# Mutations in a nanobody designed against an archaeal SH3 domain-containing protein

The target is an SH3 domain-containing protein from Archaea.

Target sequence: MVPLQQVDSGTMALVVAGYEAQYPDPLTMNSGGALKIVKRRNEEWPGWVFCESQSGKRGWVPEKSIKIDGETAVAQQNYVAREVTVMEGEIVRIESVESGWAWVTNMTDATGWVPLKNLKIVE

Starting nanobody, numbered sequentially along the chain: EVQLVESGGGLVQPGRSLTLSCAASGSISSIQVFGWYRQAPGKQRELVAAISSKSAMYADSVKGRFTISRDNAKNSIYLQMNSLRPEDTALYYCARLRTTDGGNTYWGQGTQVTVSS

In silico complex, binder last:
């Protein structure tokens, strides 16, 4: 297993395997907002919690971005669970990394999460 | 080993255009990423544009004015620079970029672009 890489904001990456975005109506949370915990653990993606917002939207959120109290949680920051579809051979700009996922900007300026395993850093 | 040779630089007036060329000594493949970088005196080298087989990315400062392209049959990478400004003055480098799987980034020697009244 390759260790997670430290990635500076603005680093380019090549898409080496395509990824199709899930959750076309993504969960959004604002700091202080209440969430329900739907699934506490993801074996593939440690550090992510599947939650439901007050509006009923579901999505994966970083565990460190929420304060968990039993089956509920309180958002500690603003966050959007939007993913972006990328195709093999595209270049994206990585803006940040969280627990095996990258928040990227693609060539049409769309932003969203993509698994780091689908990307290779280019420099 | 890959050798990259840039050409097409020069002295131009603001508002004018230049096309930079980069000839690669080996075959360029669809999985390779190439870029144009620039370095002004006293500044760090910065990315201007990058291109893969399917997409291109640009620094915000040149978006809408510069276009990167590639011609695999000619083993060449191009940078079309329109609406040139004095702040575009720099030594421009072509590079074949490495990925995290290894390999080396290969750089050309650079071609000077000077934008001046």
């Amino acid at each position: 297993m390759v260790p997670l890489q430290q990635v500076d904001s603005g680093t380019m990456a090549l898409v080496v395997a395509g990824y199709e975005a899930q959750y076309p109506d993504p969960l959004t949370m604002n700091s202080g907002g209440a969430l329900k915990i739907v699934k506490r653990r993801n074996e593939e993606w440690p550090g992510w919690v599947f939650c439901e917002s007050q509006s009923g939207k579901r999505g994966w959120v970083p565990e460190k971005s929420i304060k968990i109290d039993g089956e509920t949680a309180v958002a500690q920051q603003n966050y959007v669970a939007r993913e972006v579809t990328v195709m093999e051979g595209e270049i994206v700009r990585i803006e940040s990394v969280e627990s095996g996922w990258a928040w990227v900007t693609n060539m049409t300026d769309a932003t969203g999460w993509v698994p780091l395993k689908n990307l290779k850093i280019v420099e | 080993e890959v050798q990259l040779v840039e050409s097409g630089g020069g002295l131009v007036q603001p508002g004018r255009s230049l096309t930079l060329s980069c000839a690669a000594s080996g075959s360029i493949s669809s999985i390779q990423v190439f870029g144009w970088y620039r370095q002004a005196p006293g500044k760090q080298r910065e990315l201007v544009a990058a291109i893969s087989s399917k997409s291109a990315m640009y620094a915000d400062s040149v978006k809408g004015r510069f276009t990167i392209s590639r011609d695999n049959a000619k083993n060449s990478i191009y940078l079309q620079m329109n609406s040139l400004r004095p702040e575009d003055t720099a030594l421009y480098y072509c590079a074949r970029l490495r990925t995290t799987d290894g390999g080396n980034t290969y750089w050309g020697q650079g071609t000077q672009v000077t934008v001046s009244s």

All structures and outcomes described here are computational predictions, not measurements.

## Round 1: Val33Ile and Arg98Met

With Val33Ile and Arg98Met in place, predicted binding is weaker than for the parent sequence, the best design so far. In the parent, CDR1 Val33 rests against target Leu14 and Val122, while CDR3 Arg98 forms a salt bridge and a backbone hydrogen bond with target Glu123. Methionine cannot form that salt bridge, which may contribute, but the variant has no reliable modelled position on the target.

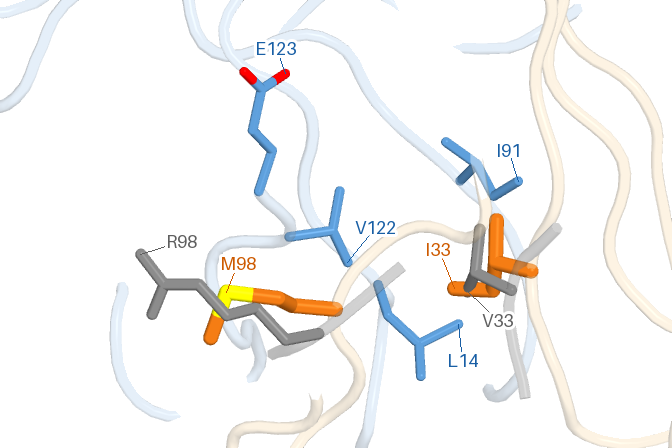
Val33Ile and Arg98Met near target Leu14, Val122 and Glu123, with old side chains gray, new ones orange and target residues blue. The close-ups each come from a single predicted structure, whose polar contacts are dashed; the text follows the consensus of the predictions, so the two can differ.

## Round 2: Val33Ile and Leu97Glu

For Val33Ile with Leu97Glu, the predicted outcome is a loss of affinity. CDR3 Leu97 lies against target Val122 and Glu123, so glutamate would put negative charge beside both a hydrophobic side chain and another acid. This mismatch is only an inference, because the variant's placement is uncertain.

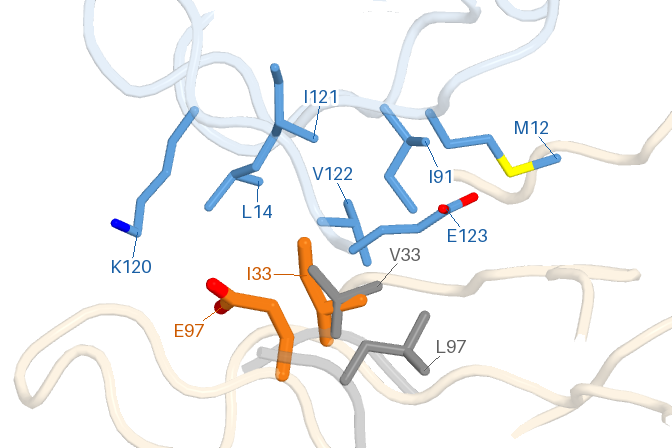
Val33Ile and Leu97Glu with target Met12, Leu14, Val122 and Glu123.

## Round 3: Lys54Gln and Arg98Asn

Against the target, the Lys54Gln/Arg98Asn variant is predicted to perform worse than the parent sequence. CDR2 Lys54 hydrogen-bonds to the backbone of target Glu88 and contacts Gly89 and Glu90. Both mutations remove positive charge near target glutamates, a plausible cost, although no dependable complex emerges to confirm it.

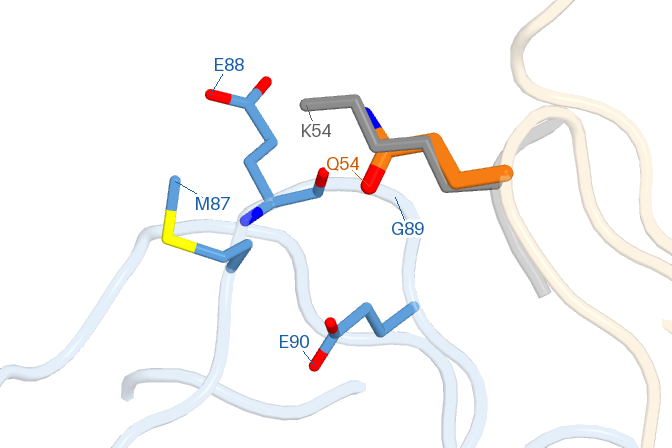
Lys54Gln, overlaid on the parent's pose, beside target Met87 through Glu90.

## Round 4: Lys54Arg and Asn104Ser

With Lys54Arg and Asn104Ser, modelled binding is stronger than for the parent sequence. Arg54 keeps the lysine's contacts and also reaches target Met87, while binder Tyr58 gains a backbone hydrogen bond to target Arg93. CDR3 position 104 has no persistent contact before or after. Arginine, which offers a broader surface with the same charge, is the likelier contributor, but its effect is not isolated. Both mutations are carried forward.

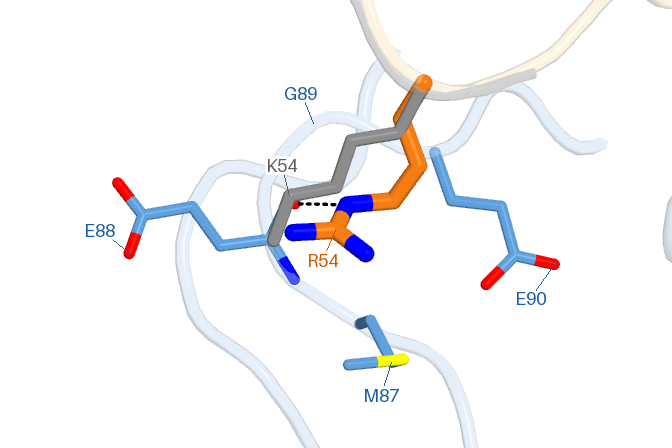
Lys54Arg beside target Met87, Glu88, Gly89 and Glu90.

## Round 5: Arg54Lys and Thr100Ser

For Arg54Lys with Thr100Ser, the prediction is a large loss of affinity. Lys54 still bonds to the backbone of target Glu88 but gives up Met87 and Glu90. In CDR3, Ser100 preserves the hydrogen bonding and packing with target Ile121 but loses threonine's contact with target Val2. Reduced packing at either site may be responsible.

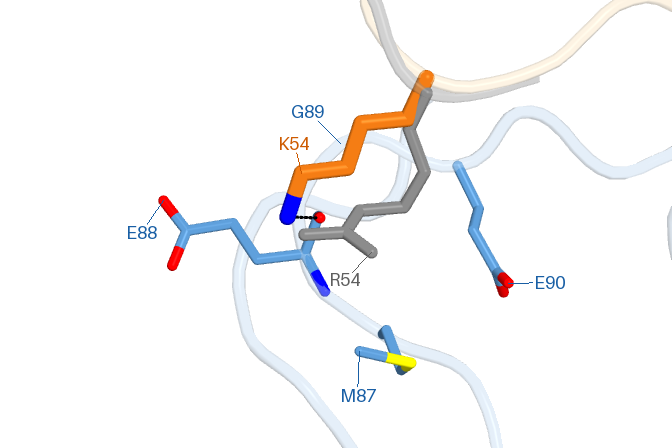
Arg54Lys beside target Met87 through Glu90.

## Round 6: Met57Phe and Arg98Lys

The Met57Phe/Arg98Lys variant is expected to perform far worse than the parent sequence. CDR2 Met57 fits among target Met12, Ile91, Val92, Arg93 and Asn106, where a rigid ring may adapt less well than a flexible chain. Lys98 retains the charge that pairs with target Glu123 but changes its geometry. The variant's own contacts cannot be assigned reliably.

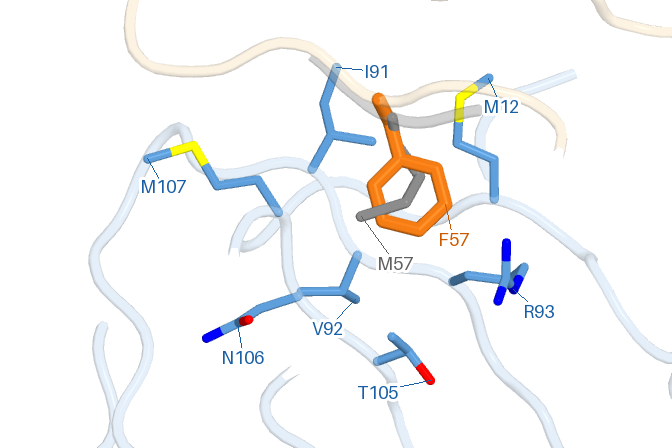
Met57Phe among target Met12, Ile91, Val92, Arg93 and Asn106.

## Round 7: Ala50Val and Leu97Tyr

With Ala50Val and Leu97Tyr in place, computed binding is much weaker. CDR2 Ala50 only grazes target Met12 and Ile91, and binder Leu97 sits against target Val122 and Glu123. Both replacements add bulk and may crowd the interface, though the resulting orientation is too uncertain to show this.

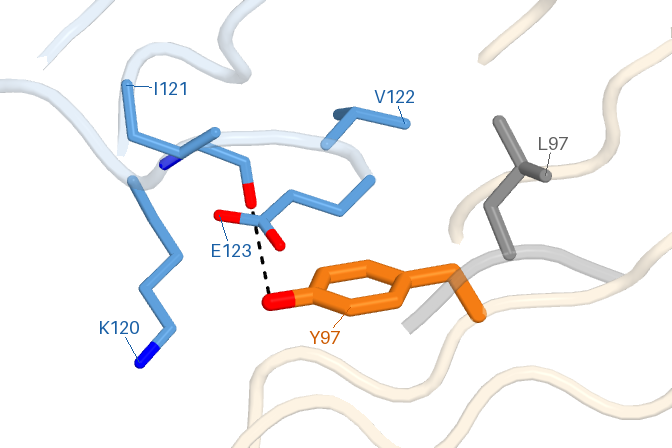
Leu97Tyr near target Lys120 through Glu123.

## Round 8: Leu97Ile and Arg98Asp

Leu97Ile with Arg98Asp gives a large predicted drop in affinity. Ile97 keeps target Val122 but loses Glu123, and Asp98 retains none of arginine's interactions with that glutamate. Binder Thr105 also loses its hydrogen bond to the Glu123 backbone. Charge repulsion and the altered branching at position 97 could each loosen this hold on the end of the target chain.

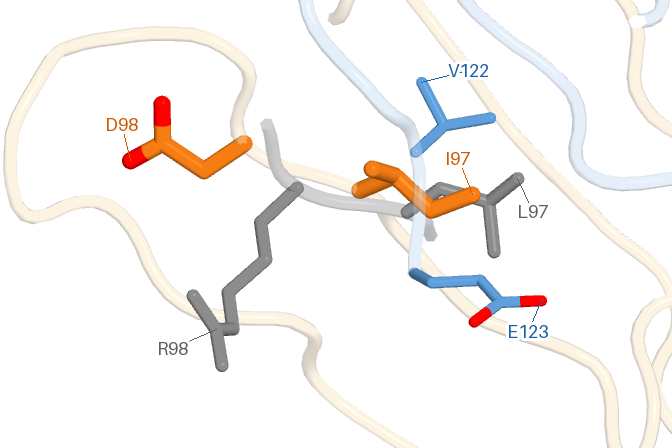
Leu97Ile and Arg98Asp with target Val122 and Glu123.

## Round 9: Ala59Asp and Leu97Tyr

Against the target, the Ala59Asp/Leu97Tyr variant fares far worse than the parent sequence in the prediction. CDR2 Ala59 makes only marginal contact with target Met12 and Arg93. Aspartate might in principle pair with that arginine, but no convincing complex forms. Tyrosine may again fit poorly against target Val122 and Glu123.

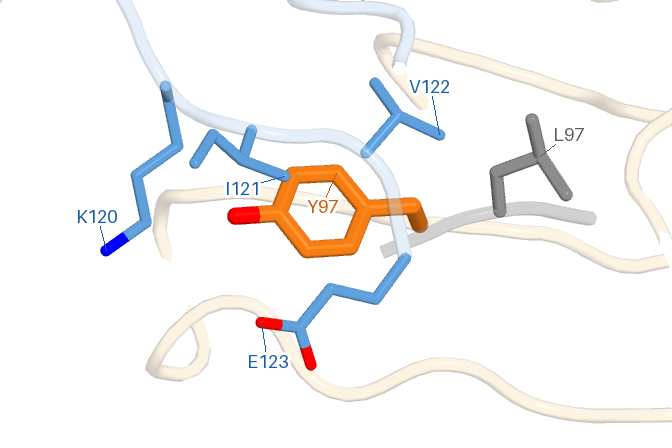
Leu97Tyr alongside target Lys120, Ile121, Val122 and Glu123.

## Round 10: Leu97Phe and Asp101Pro

With Leu97Phe and Asp101Pro, binding is predicted to be much weaker. Proline removes the carboxylate through which CDR3 Asp101 pairs with target Lys120, and it also constrains the loop. Phenylalanine puts a ring where leucine meets target Val122 and Glu123. Either could be costly, and the bound arrangement is unresolved.

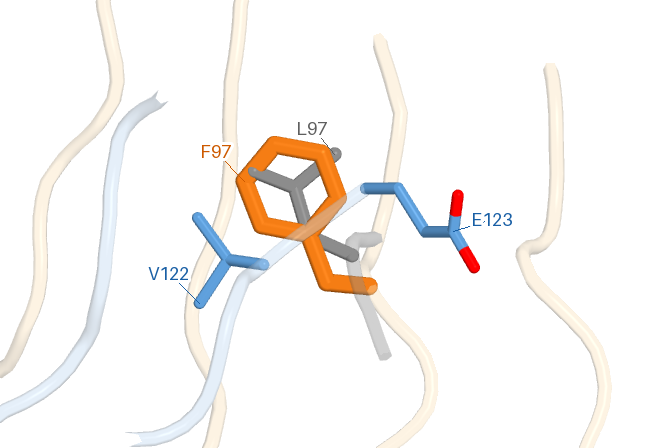
Leu97Phe, overlaid on the parent's pose, near target Val122 and Glu123.

## Round 11: Arg54Lys and Leu97Ile

For Arg54Lys with Leu97Ile, the computed outcome is a large loss of affinity. Lys54 again loses target Met87 and Glu90, while Ile97 and binder Thr105 disengage from target Glu123. A new contact between binder Thr100 and Glu123 apparently does not compensate. The Thr105 bond disappears in both Ile97 variants, suggesting that leucine's shape helps position the target's end.

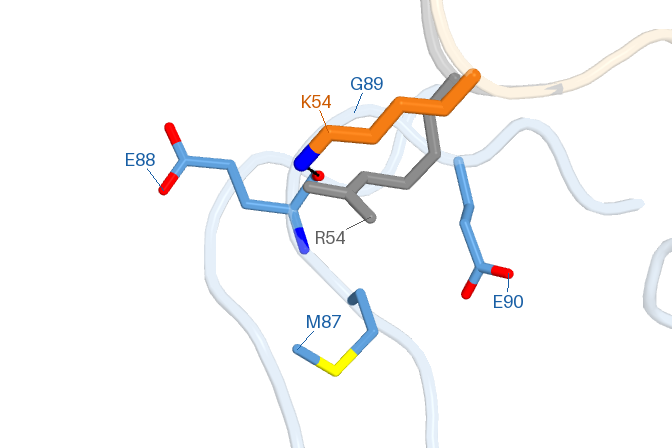
Arg54Lys next to target Met87 through Glu90.

## Round 12: Ala56Thr and Thr100Ser

The Ala56Thr/Thr100Ser variant is predicted to perform on par with the parent sequence, which is retained. CDR2 position 56 brushes target Met107 with either side chain. Ser100 loses target Val2 and Ile121 and only skims Lys120. Binder Ala50 settles against target Met12, but binder Met57 loses target Asn106 and binder Tyr58 loses its bond to target Arg93. These changes, mostly losses, do not explain the even result.

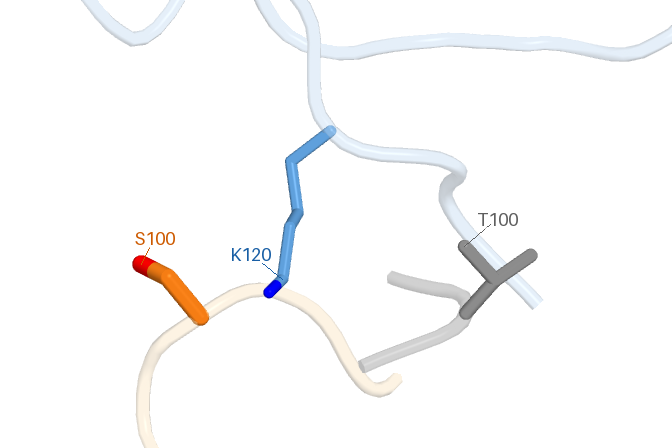
Thr100Ser near target Lys120, with the parent overlaid on the variant's pose.

## Round 13: Arg54Tyr and Asp101Glu

With Arg54Tyr and Asp101Glu in place, modelled binding is far weaker. Tyrosine removes the positive charge near target Glu88 and Glu90, and glutamate lengthens the side chain that pairs with target Lys120. Both may disturb charge matching, but the variant cannot be placed with confidence.

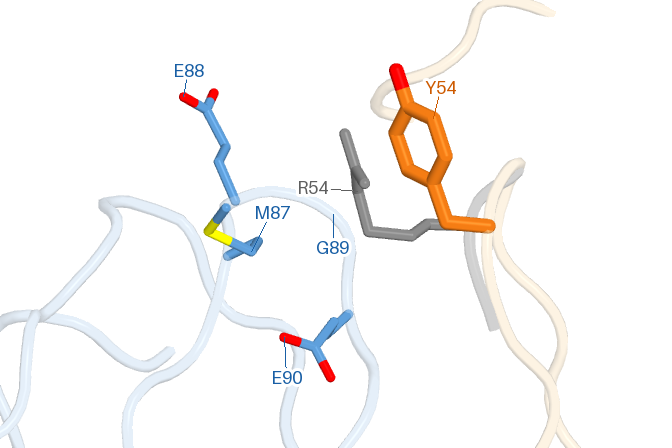
Arg54Tyr beside target Met87 through Glu90.

## Round 14: Ser55His and Thr105His

Ser55His with Thr105His brings a large predicted loss of affinity. CDR2 Ser55 lies against target Glu90 and Met107 and hydrogen-bonds to the Ile91 backbone, while CDR3 Thr105 bonds to the backbone of target Glu123. Histidine may be too large for such close approaches, although the new contacts remain undetermined.

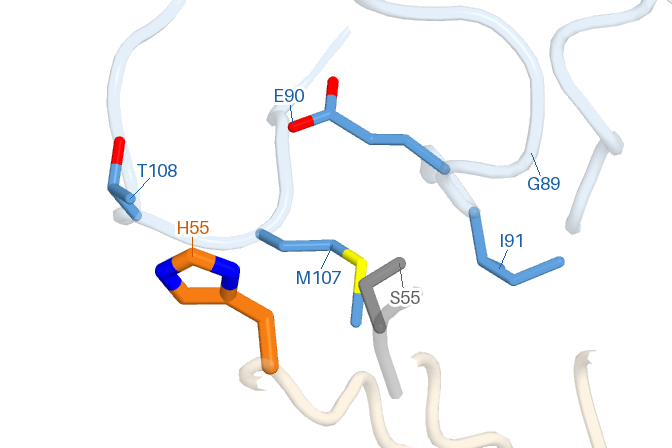
Ser55His near target Glu90, Ile91 and Met107.

## Round 15: Ser55Ala and Met57Ile

Against the target, the Ser55Ala/Met57Ile variant is expected to do far worse than the parent sequence. Alanine removes the hydroxyl beside target Ile91, and isoleucine is shorter and more branched than the methionine that reaches from target Met12 to Asn106. No trustworthy structure is available to distinguish these effects.

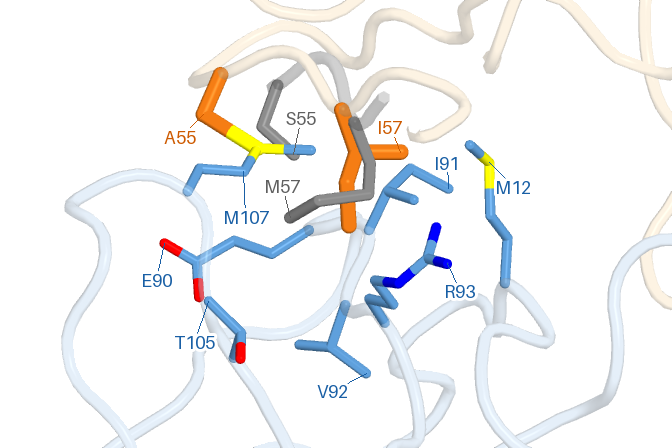
Ser55Ala and Met57Ile with target Met12, Glu90, Ile91, Arg93 and Met107.

## Round 16: Ala50Phe and Arg54Trp

With Ala50Phe and Arg54Trp, predicted binding is much weaker. Phenylalanine adds bulk near target Met12 and Ile91, and tryptophan replaces the charge beside target Glu88 and Glu90. The variant has no well-defined binding mode, but the result is consistent with position 54 needing more than size alone.

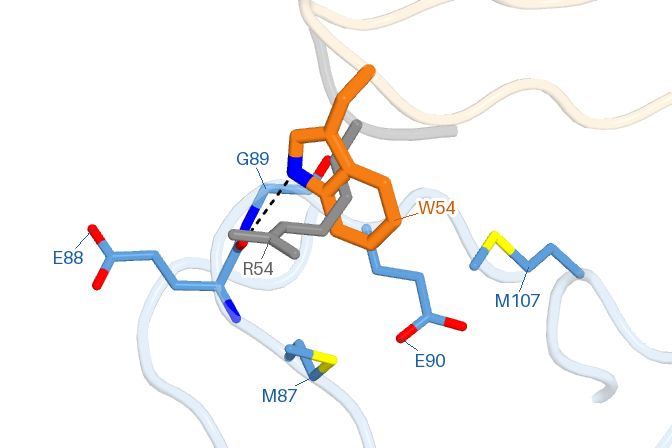
Arg54Trp with target Met87 through Glu90 and Met107.

## Round 17: Gln32Asn and Arg54Lys

For Gln32Asn with Arg54Lys, the prediction is a steep fall in affinity. CDR1 position 32 makes no lasting contact in either form. Lys54 once more loses target Met87 and Glu90, although binder Tyr37 gains a hydrogen bond to the backbone of target Glu123. The same decline with different partner mutations strengthens the inference that arginine matters here.

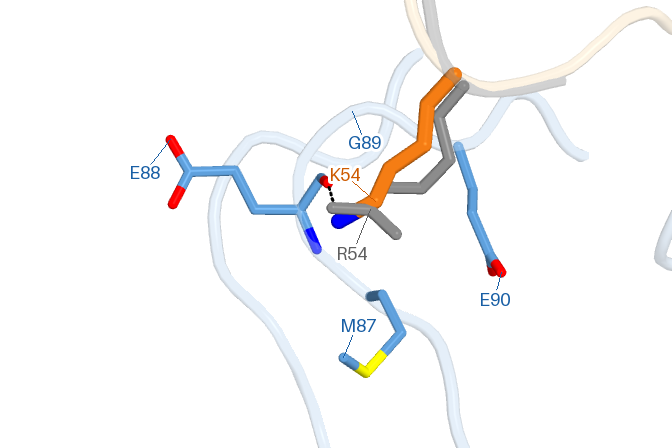
Arg54Lys alongside target Met87 through Glu90.

## Round 18: Ile31Thr and Ser55Gly

The Ile31Thr/Ser55Gly variant is predicted to perform better than the parent sequence. CDR1 position 31 has no stable contact before or after. Gly55 gives up serine's hydrogen bond to target Ile91 and its packing with Glu90, leaving only light contact with Ile91 and Met107. These contacts do not explain the gain, although glycine may let CDR2 adopt a more favorable backbone shape. Both mutations are carried forward, and neither can be credited alone.

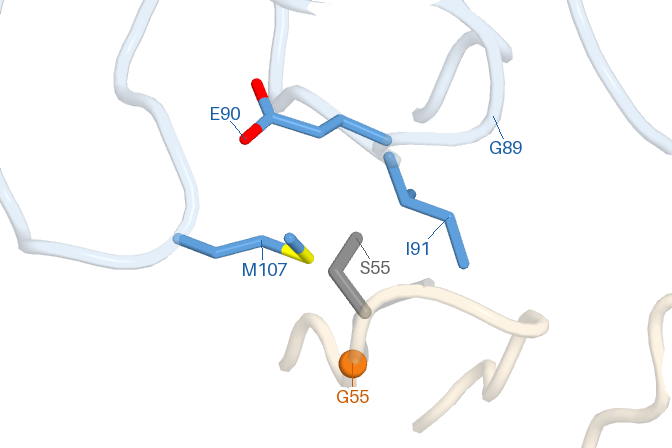
Ser55Gly near target Gly89, Glu90, Ile91 and Met107.

## Round 19: Ile51Val and Gly55Trp

With Ile51Val and Gly55Trp in place, computed binding is far weaker than for the parent sequence. CDR2 Ile51 touches target Ile91 only lightly. Tryptophan may not fit where glycine approaches target Ile91 and Met107, but the variant's position is uncertain and valine may also contribute.

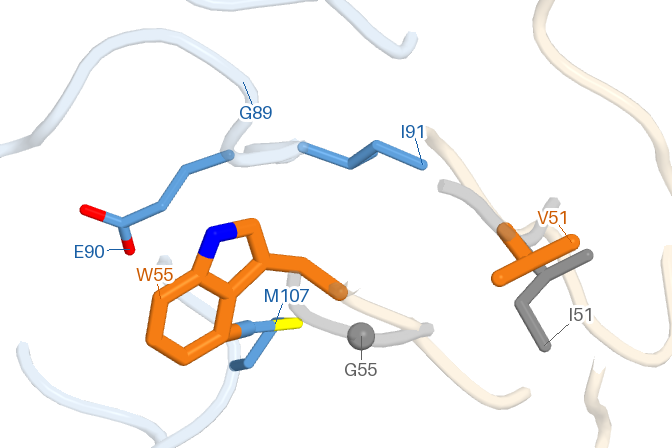
Ile51Val and Gly55Trp with target Gly89, Glu90, Ile91 and Met107.

## The design with Ile31Thr, Lys54Arg, Ser55Gly and Asn104Ser

The best design comes from round 18. Its predicted binding is far stronger than that of the starting nanobody, with moderate confidence in the modelled interface.

Final sequence: EVQLVESGGGLVQPGRSLTLSCAASGSISSTQVFGWYRQAPGKQRELVAAISSRGAMYADSVKGRFTISRDNAKNSIYLQMNSLRPEDTALYYCARLRTTDGGSTYWGQGTQVTVSS

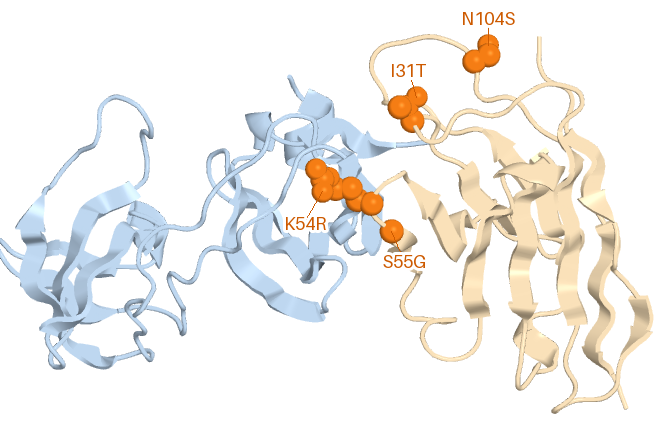
The final complex, with the target pale blue, the binder pale orange and the side chains that differ from the start as orange spheres.

## What the predictions favor for this target

In CDR2, the predictions favor arginine at 54, spanning target Met87 through Glu90, and flexible methionine at 57, covering the surface around target Met12 and Ile91. Glycine is favored at 55, at least alongside Thr31. Binder Ser52 and Tyr58 add hydrogen bonds to target Gly89 and Arg93, respectively.

In CDR3, they favor leucine at 97 against target Val122 and Glu123, and aspartate at 101 opposite target Lys120. Binder Arg98 and Thr105 hydrogen-bond to the backbone of target Glu123, and binder Thr100 to that of Ile121. Arginine remains preferred at 98, although its salt bridge is absent from the final model.

Around these loops, hydrophobic binder Val33 and Leu47 cover target Leu14 and Met12. Framework Asp60 and Lys63 form salt bridges with target Arg93 and Asp109, respectively, though each also lies near a like charge.

Because the mutations come in pairs, single-position preferences are inferences. With that limit, the predictions argue against added bulk at binder positions 50 and 55, aromatic or beta-branched replacements at 57 and 97, acids facing target Glu123, and even charge-preserving substitutions of binder Arg54, Arg98 and Asp101.